Scientist: What surface does this nanobody cover on the actinomycete cell wall synthesis protein Wag31?

Colleague: It covers neighbouring helices and loops, where hydrophobic side chains lie among acidic ones. All binding outcomes here are predicted from modelled complexes, with nothing measured.

Scientist: The target sequence is MRIGIFPGMIEGMTPSEIHYIAFRKPPLGKRGYDEDDVDDLLERLERFFRDPAGASMTADDVRKAQFRKPPIGKRGYDTGDVDDFLDQVVNEWPQVKTDQSFPGSHRSAS

The starting nanobody is QVQLVESGGGLVQAGGSLRLSCAASGFSIKFGLAAWYRQAPGKEREWVAAINSNGDITKYADSVKGRFTISRDNAKNTVYLQMNSLKPEDTAVYYCYVENLFQYWGQGTQVTVSA

This is the structural model for those sequences.
């Protein structure tokens, strides 16, 4: 299994550059999802995929996730972008469930 | 089915140009970092270029800086590598790579630069 985010897997970029997921701001007049709530879920996902045995998380946790509206003065993340990304995470919820022959952290390039 | 498929490789004379494409299917690249790696015979795989998800940060290995340009078209779900001023030492299999919470590798495309 090669699911997870590993510092140093891409030489020439820093960990922050590697893990940057750029959600747009919502359209004017629309409220997005609270950035901290989304970021917290993403960090939980990253931790889970890095070490599935060390954390408990399921695709249902992602499907059922709800986010607050952003604080006054903040626009948050575009809900469409966040929803599309989390749908992708659920659809890819680890290939480990049925045909997880795709390589882990060091089995790439096979 | 989830995959990355590279194309655009081939044989070219030194000084020439090639444009590699990497088409993703079964998942969206717009949320992931994309990169190109290459592996010459008898050498370890080396990083060539990288681009972040919205395309505003690009990085290059010193050996290709100024000659290669990485780009992406998220609407077409495709990553590109424009290779100019090619040298024989650029001869390698070029691999597309995309990473978000998951890691995706292409199967590679051969680039051969003759003297």
């Amino acid at each position: 299994m090669r699911i997870g985010i590993f510092p140093g897997m891409i030489e020439g970029m820093t960990p922050s550059e590697i893990h940057y997921i750029a959600f747009r701001k919502p359209p004017l007049g629309k409220r997005g999802y609270d950035e901290d709530d989304v970021d917290d879920l993403l960090e939980r996902l990253e931790r889970f995929f890095r070490d599935p045995a060390g954390a408990s998380m399921t695709a249902d946790d992602v499907r059922k996730a709800q986010f607050r509206k952003p604080p006054i003065g903040k626009r948050g993340y575009d809900t469409g972008d966040v929803d599309d990304f989390l749908d992708q995470v659920v659809n890819e919820w680890p290939q480990v469930k049925t045909d997880q022959s795709f390589p882990g952290s060091h089995r790439s390039a096979s | 089915q989830v995959q990355l498929v590279e194309s655009g490789g081939g044989l070219v004379q030194a000084g020439g140009s090639l444009r590699l494409s990497c088409a993703a299917s079964g998942f969206s690249i717009k949320f992931g970092l994309a990169a190109w790696y290459r592996q010459a015979p008898g050498k370890e795989r080396e990083w060539v270029a990288a681009i972040n998800s919205n395309g505003d940060i690009t990085k290059y290995a010193d050996s290709v800086k100024g000659r290669f340009t990485i780009s992406r078209d998220n609407a077409k779900n495709t990553v590109y590598l424009q290779m100019n001023s090619l040298k024989p030492e650029d001869t390698a299999v070029y691999y597309c790579y995309v990473e978000n919470l998951f890691q995706y590798w292409g199967q590679g495309t051969q680039v051969t630069v003759s003297a």

Numbering runs sequentially along each chain, without an antibody scheme. Is p.Lys30Thr + p.Asn52Trp expected to increase affinity?

Colleague: Lys30 in CDR1 forms a salt bridge with target Asp84; Asn52 in CDR2 has no steady partner. No, a decrease is expected, and the pose becomes uncertain. Losing the charge pair may contribute.

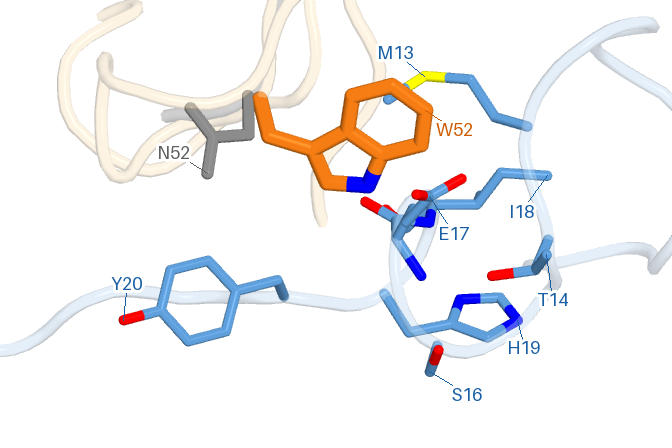
p.Asn52Trp on the earlier pose near target Met13 and Glu17, with old side chains gray, new ones orange and target residues blue. Dashes in these pictures mark polar contacts in a single prediction; the text goes by what most predictions agree on, which may be fewer bonds.

Scientist: Would you expect p.Ser28Lys + p.Phe31Met to help engagement?

Colleague: In CDR1, Ser28's backbone hydrogen-bonds to target Gln88, while Phe31 lies against target Ile21, Phe23, Asp81, Asp84 and Phe85. No, it should hinder engagement. No reliable pose emerges; perhaps flexible methionine fills that site less well than a ring.

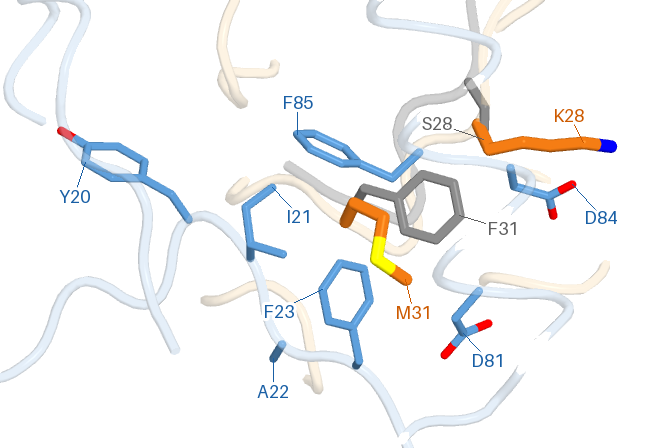
p.Ser28Lys + p.Phe31Met near target Ile21, Phe23 and Phe85.

Scientist: Is p.Gly26Arg + p.Ser28Phe stronger, weaker or unchanged?

Colleague: Gly26 grazes target Glu92, and Ser28 makes that backbone bond. Predicted binding is about unchanged. Arg26 finds no steady partner. Phe28 meets target Asp84 and keeps the bond, which needs no particular side chain.

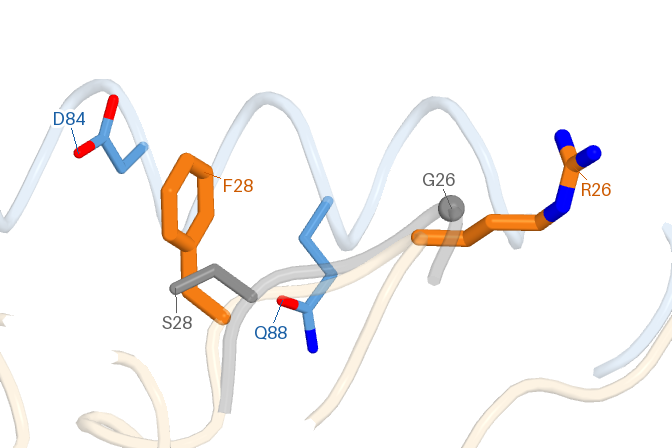
p.Gly26Arg + p.Ser28Phe with target Asp84 and Gln88.

Scientist: How does p.Leu33Asp + p.Asn52Met + p.Ser53Val + p.Asn100Leu affect the favourability of binding?

Colleague: Leu33 in CDR1 contacts target Ile10, Asn52 is free, Ser53 brushes target Ala22, and Asn100 in CDR3 meets target Phe85. Predicted favourability goes down, with no dependable pose. A carboxylate against isoleucine is one suspect among these changes.

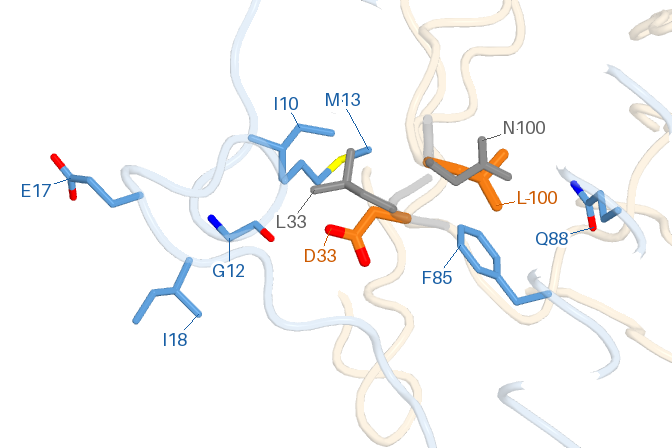
p.Leu33Asp + p.Asn100Leu near target Ile10 and Phe85.

Scientist: Should p.Phe31Glu + p.Ala50Ser raise affinity?

Colleague: Phe31 occupies its partly aromatic site, and Ala50 in CDR2 touches target Met13. No, a decrease is expected. The placement is unresolved, but glutamate beside target Asp81 and Asp84 would plausibly be repelled.

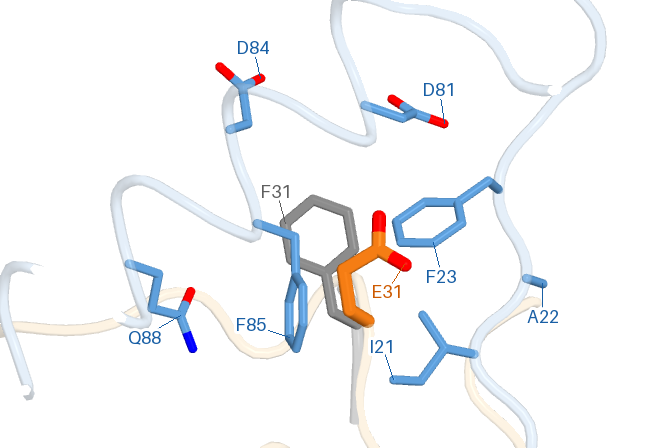
p.Phe31Glu on the earlier pose, near target Phe23, Asp81 and Asp84.

Scientist: Would p.Asn52Asp + p.Tyr104Leu help?

Colleague: Asn52 lacks a partner, and Tyr104 in CDR3 only skims target Gln88, Glu92 and Phe102. No, it should hinder engagement, leaving the pose unclear. Such faint contacts don't explain the loss.

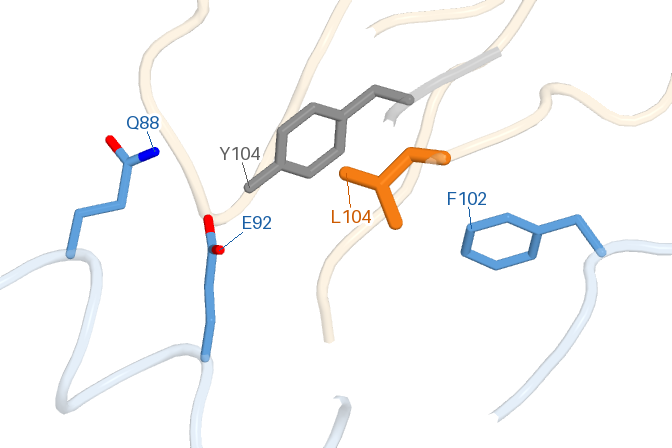
p.Tyr104Leu near target Gln88, Glu92 and Phe102.

Scientist: Where would you sort p.Phe27Arg + p.Asn52Lys + p.Glu99Leu + p.Leu101Phe?

Colleague: Phe27 rests on target Gln88, and Asn52 is free. In CDR3, Glu99 grazes target Ile5 and Phe6, while Leu101 contacts target Ile5, Leu45, Glu46, Phe49, Phe85 and Val89. Under no predicted change. Arg27 keeps its partner, Lys52 makes only glancing contact, Leu99 settles against target Ile5, Phe6 and Tyr20, and Phe101 loses Ile5 and Glu46. Gains and losses may cancel, so the starting design remains the current lead.

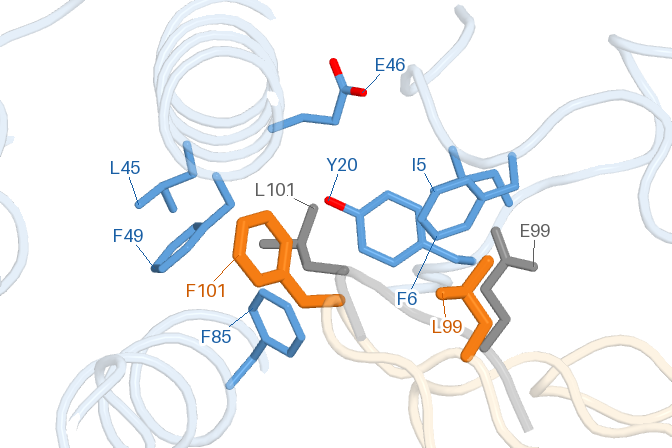
p.Glu99Leu + p.Leu101Phe near target Ile5, Phe6 and Phe49.

Scientist: What does p.Lys30Asp + p.Ala50Gly do to favourability?

Colleague: Lys30 pairs with target Asp84, and Ala50 touches target Met13. It goes down in the prediction, and no trustworthy pose results. Reversing the charge probably turns attraction into repulsion, though the lost methyl could matter too.

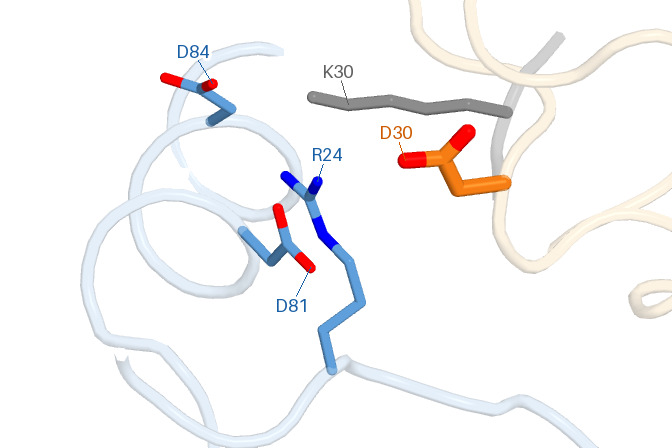
p.Lys30Asp near target Arg24, Asp81 and Asp84.

Scientist: Is affinity expected to rise with p.Gly32Ser + p.Leu33Ile + p.Glu99Val + p.Asn100Phe?

Colleague: Gly32 has no steady contact, Leu33 meets target Ile10, Glu99 skims target Ile5 and Phe6, and Asn100 meets target Phe85. Yes, an increase is expected, and this mutant becomes the current lead. The pose shifts, costing binder Leu101 and Phe102 some packing. Ser32 brushes target Gln88, Ile33 reaches target Ile10, Met13 and Ile18, Val99 meets Ile10, and Phe100 spans target Phe85, Gln88, Val89 and Glu92. Broader hydrophobic burial probably helps, though no single change can take credit.

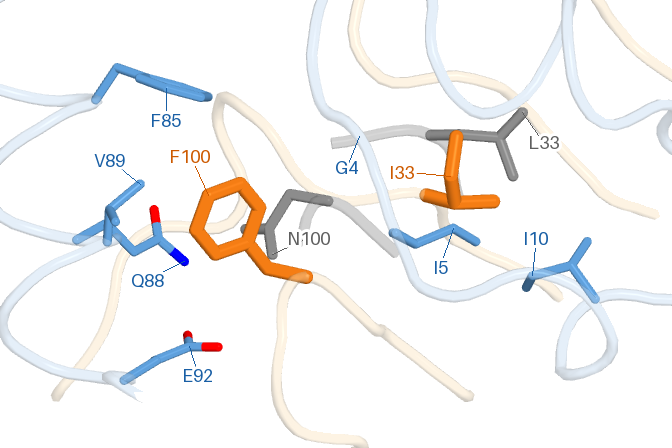
p.Leu33Ile + p.Asn100Phe near target Ile10, Phe85 and Val89.

Scientist: Would p.Phe100Val + p.Gln103Tyr aid engagement?

Colleague: Phe100 covers that helical patch; Gln103 in CDR3 grazes target His106 and Arg107. No, it should hinder it. The pose is uncertain, and valine may be too short to span the patch.

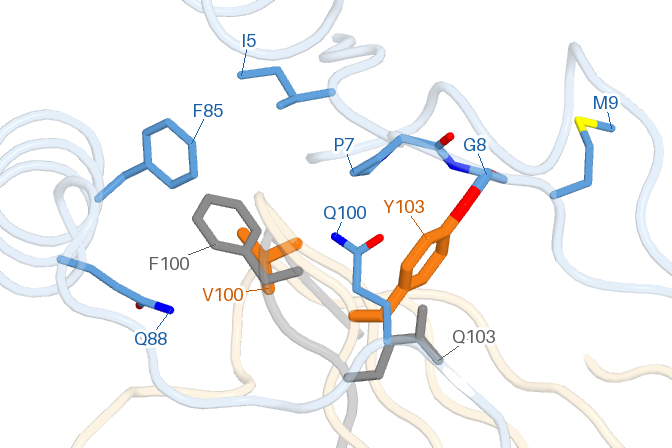
p.Phe100Val + p.Gln103Tyr with target Ile5, Phe85 and Gln88.

Scientist: Which bin takes p.Asp56Tyr + p.Phe100Ala?

Colleague: Asp56 in CDR2 brushes target Tyr20, and Phe100 covers the same patch. Predicted weaker binder. Tyr56 has no steady partner, and Ala100 merely skims target Phe6 and Gln88, again suggesting that the ring matters.

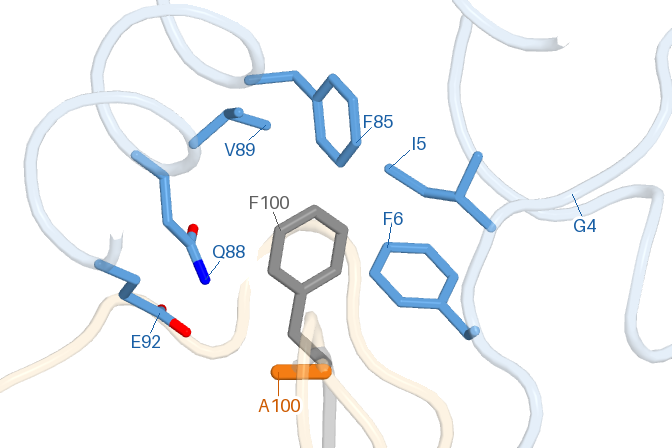
p.Phe100Ala near target Phe6, Phe85 and Gln88.

Scientist: How does favourability respond to p.Thr58Ile + p.Phe102Tyr?

Colleague: Thr58 in CDR2 has no steady contact. Binder Phe102 in CDR3 leans on target Glu92 and bonds to it through the backbone. Predicted favourability goes up greatly, making this the current lead. Ile58 stays free, while Tyr102 keeps those contacts, adds target Lys97 and Asp99, and hydrogen-bonds to target Gln95's backbone. Binder Phe31 and Ser32 gain bonds to target Gln88, although Ala50 leaves target Met13. The hydroxyl plausibly suits this polar loop, but an indirect effect of Ile58 remains possible.

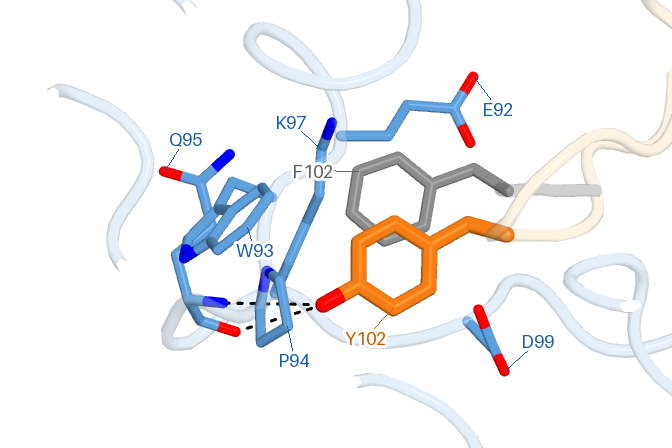
p.Phe102Tyr near target Glu92, Gln95 and Lys97.

Scientist: Should p.Phe27Ala + p.Tyr102Arg increase affinity?

Colleague: Phe27 now just grazes target Asn91; Tyr102 holds the loop contacts I described. Yes, an increase is expected, so this becomes the current lead. Ala27 still grazes Asn91. Arg102 gives up target Gln95, Lys97 and Asp99, but keeps Glu92 and hydrogen-bonds to the backbones of Glu92 and Trp93. Binder Asn54 also meets target Ala22. Arginine's hydrogen-bond donors likely suit exposed carbonyls, though the changes aren't separated.

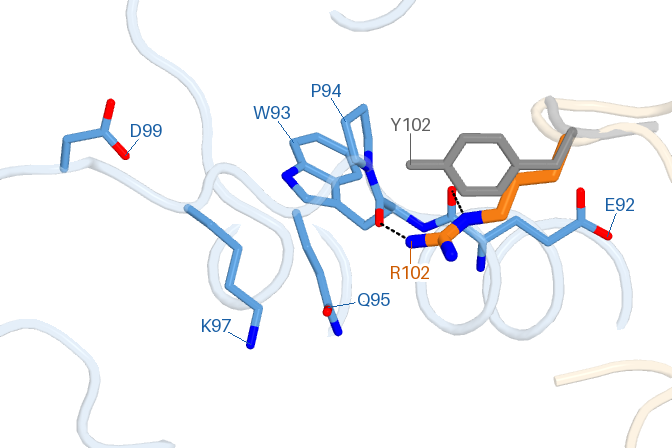
p.Tyr102Arg near target Glu92 and Trp93.

Scientist: Would you expect p.Phe31Gly + p.Ser32Gly to help?

Colleague: Phe31 fills its site by target Phe23, and both residues hydrogen-bond to target Gln88. No, it should hinder engagement severely. No convincing pose remains. Paired glycines remove the ring and hydroxyl and probably loosen CDR1.

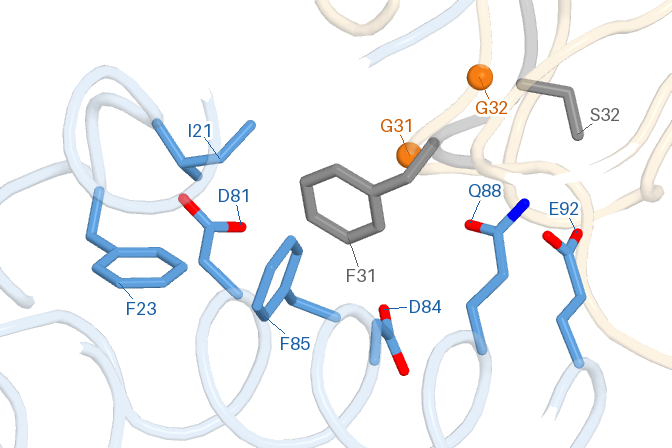
p.Phe31Gly + p.Ser32Gly near target Phe23, Phe85 and Gln88.

Scientist: How would you sort p.Ile33Leu + p.Ile57Ser + p.Lys59Arg + p.Phe100Val?

Colleague: Ile33 contacts target Phe6, Ile10, Met13 and Ile18. In CDR2, Ile57 lies on target Glu17 and Tyr20, and Lys59 touches target Gly12 and Met13 and pairs with Glu17. Phe100 by now also reaches target Ile5 and Phe6. Predicted much weaker binder. The pose shifts and CDR1's bonds to target Gln88 vanish. Arg59 keeps the salt bridge, but Leu33 contacts only target Ile10 and Tyr20, Ser57 hardly engages, and Val100 retains just target Phe85 and Gln88. Reduced packing probably outweighs new contacts elsewhere.

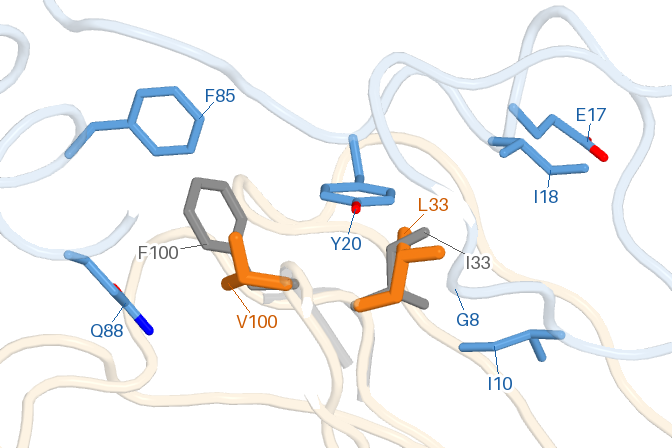
p.Ile33Leu + p.Phe100Val near target Ile10 and Phe85, with the old binder laid onto the new pose.

Scientist: How is favourability affected by p.Ile33Thr + p.Leu101Ala?

Colleague: Ile33 sits in its hydrophobic cluster. Leu101 contacts target Ile5, Phe49, Val89 and Glu92, with a backbone bond to the last. Predicted favourability falls sharply. In a shifted pose, Thr33 only brushes target Ile10, Ala101 keeps just the backbone bond, and framework Trp47 leaves the target. Both replacements seem to offer too little nonpolar surface.

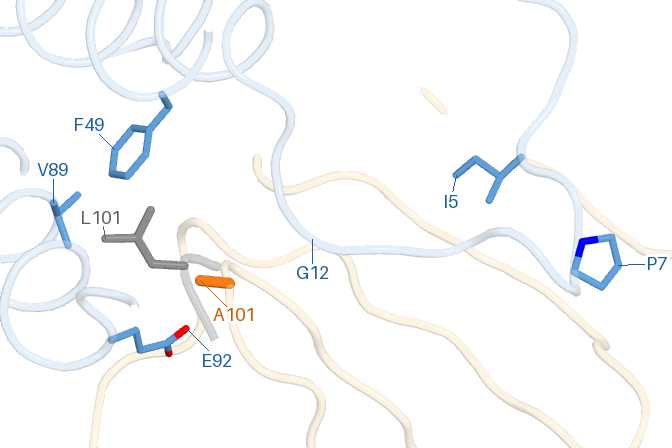
p.Leu101Ala near target Ile5, Phe49 and Val89.

Scientist: Is p.Ala27Trp + p.Arg102Tyr expected to raise affinity?

Colleague: Ala27 grazes target Asn91; Arg102 bonds to target Glu92 and Trp93. No, a large decrease is expected. Trp27 bonds to Glu92, while Tyr102 loses Trp93, bonds to target Pro94's backbone and lies along the adjoining loop. Tyrosine featured in an earlier gain, so bulk at 27 may share responsibility; the contacts don't explain so large a drop.

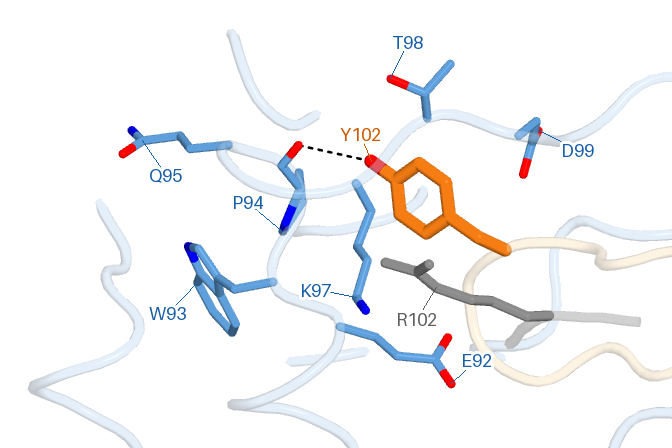
p.Arg102Tyr near target Glu92, Pro94 and Lys97.

Scientist: Would p.Phe100Arg + p.Arg102Leu help engagement?

Colleague: Phe100 bridges the target's N-terminal loop and helical patch, and Arg102 bonds to target backbone. No, it should hinder engagement greatly. Arg100 gains a salt bridge to target Glu92 and a bond to Gln88, but loses Ile5, Phe85 and Val89. Leu102 lacks side-chain donors, and CDR1 loses its Gln88 bonds. The new charge pair apparently cannot make up for all that.

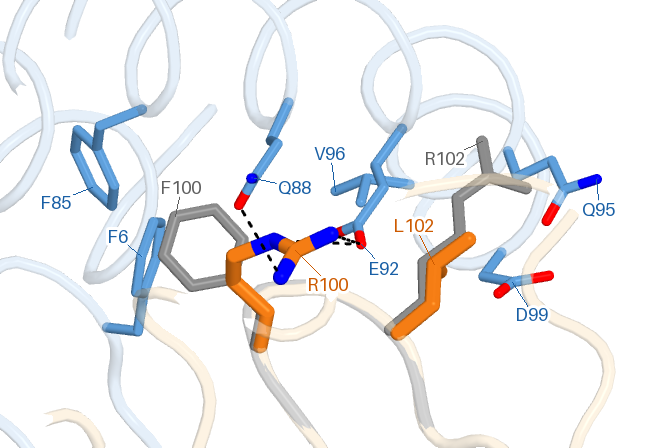
p.Phe100Arg + p.Arg102Leu near target Phe85, Gln88 and Glu92.

Scientist: Which design is best overall?

Colleague: The current lead, carrying p.Phe27Ala + p.Gly32Ser + p.Leu33Ile + p.Thr58Ile + p.Glu99Val + p.Asn100Phe + p.Phe102Arg. It is predicted to bind far better than the start, with a confidently modelled interface.

Its sequence is QVQLVESGGGLVQAGGSLRLSCAASGASIKFSIAAWYRQAPGKEREWVAAINSNGDIIKYADSVKGRFTISRDNAKNTVYLQMNSLKPEDTAVYYCYVVFLRQYWGQGTQVTVSA

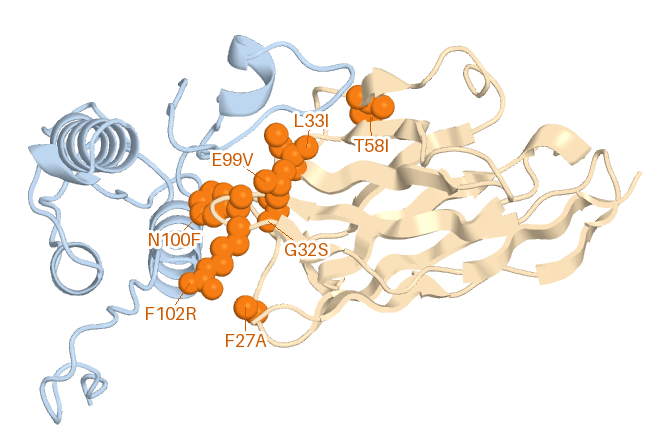
The final complex, target pale blue and binder pale orange, with side chains that differ from the start as orange spheres.

Scientist: So what does this target want from a binder?

Colleague: The predictions favor a hydrophobic centre: aromatic rings at binder 31 and 100 around target Phe85, isoleucine at 33 and valine at 99 against target Ile10, and a large nonpolar residue at 101 by target Phe49 and Val89. Around it, they favor positive charges at 30, facing target Asp81 and Asp84, and at 59, facing Glu17. Ser32 bonds to target Gln88, and a hydrogen-bond donor at 102, preferably arginine, meets target backbone. Since every mutant combines changes, each preference is an inference. The predictions argue against acids at 30, 31 or 33, shrinking the central side chains, and trading the ring at 100 for a salt bridge.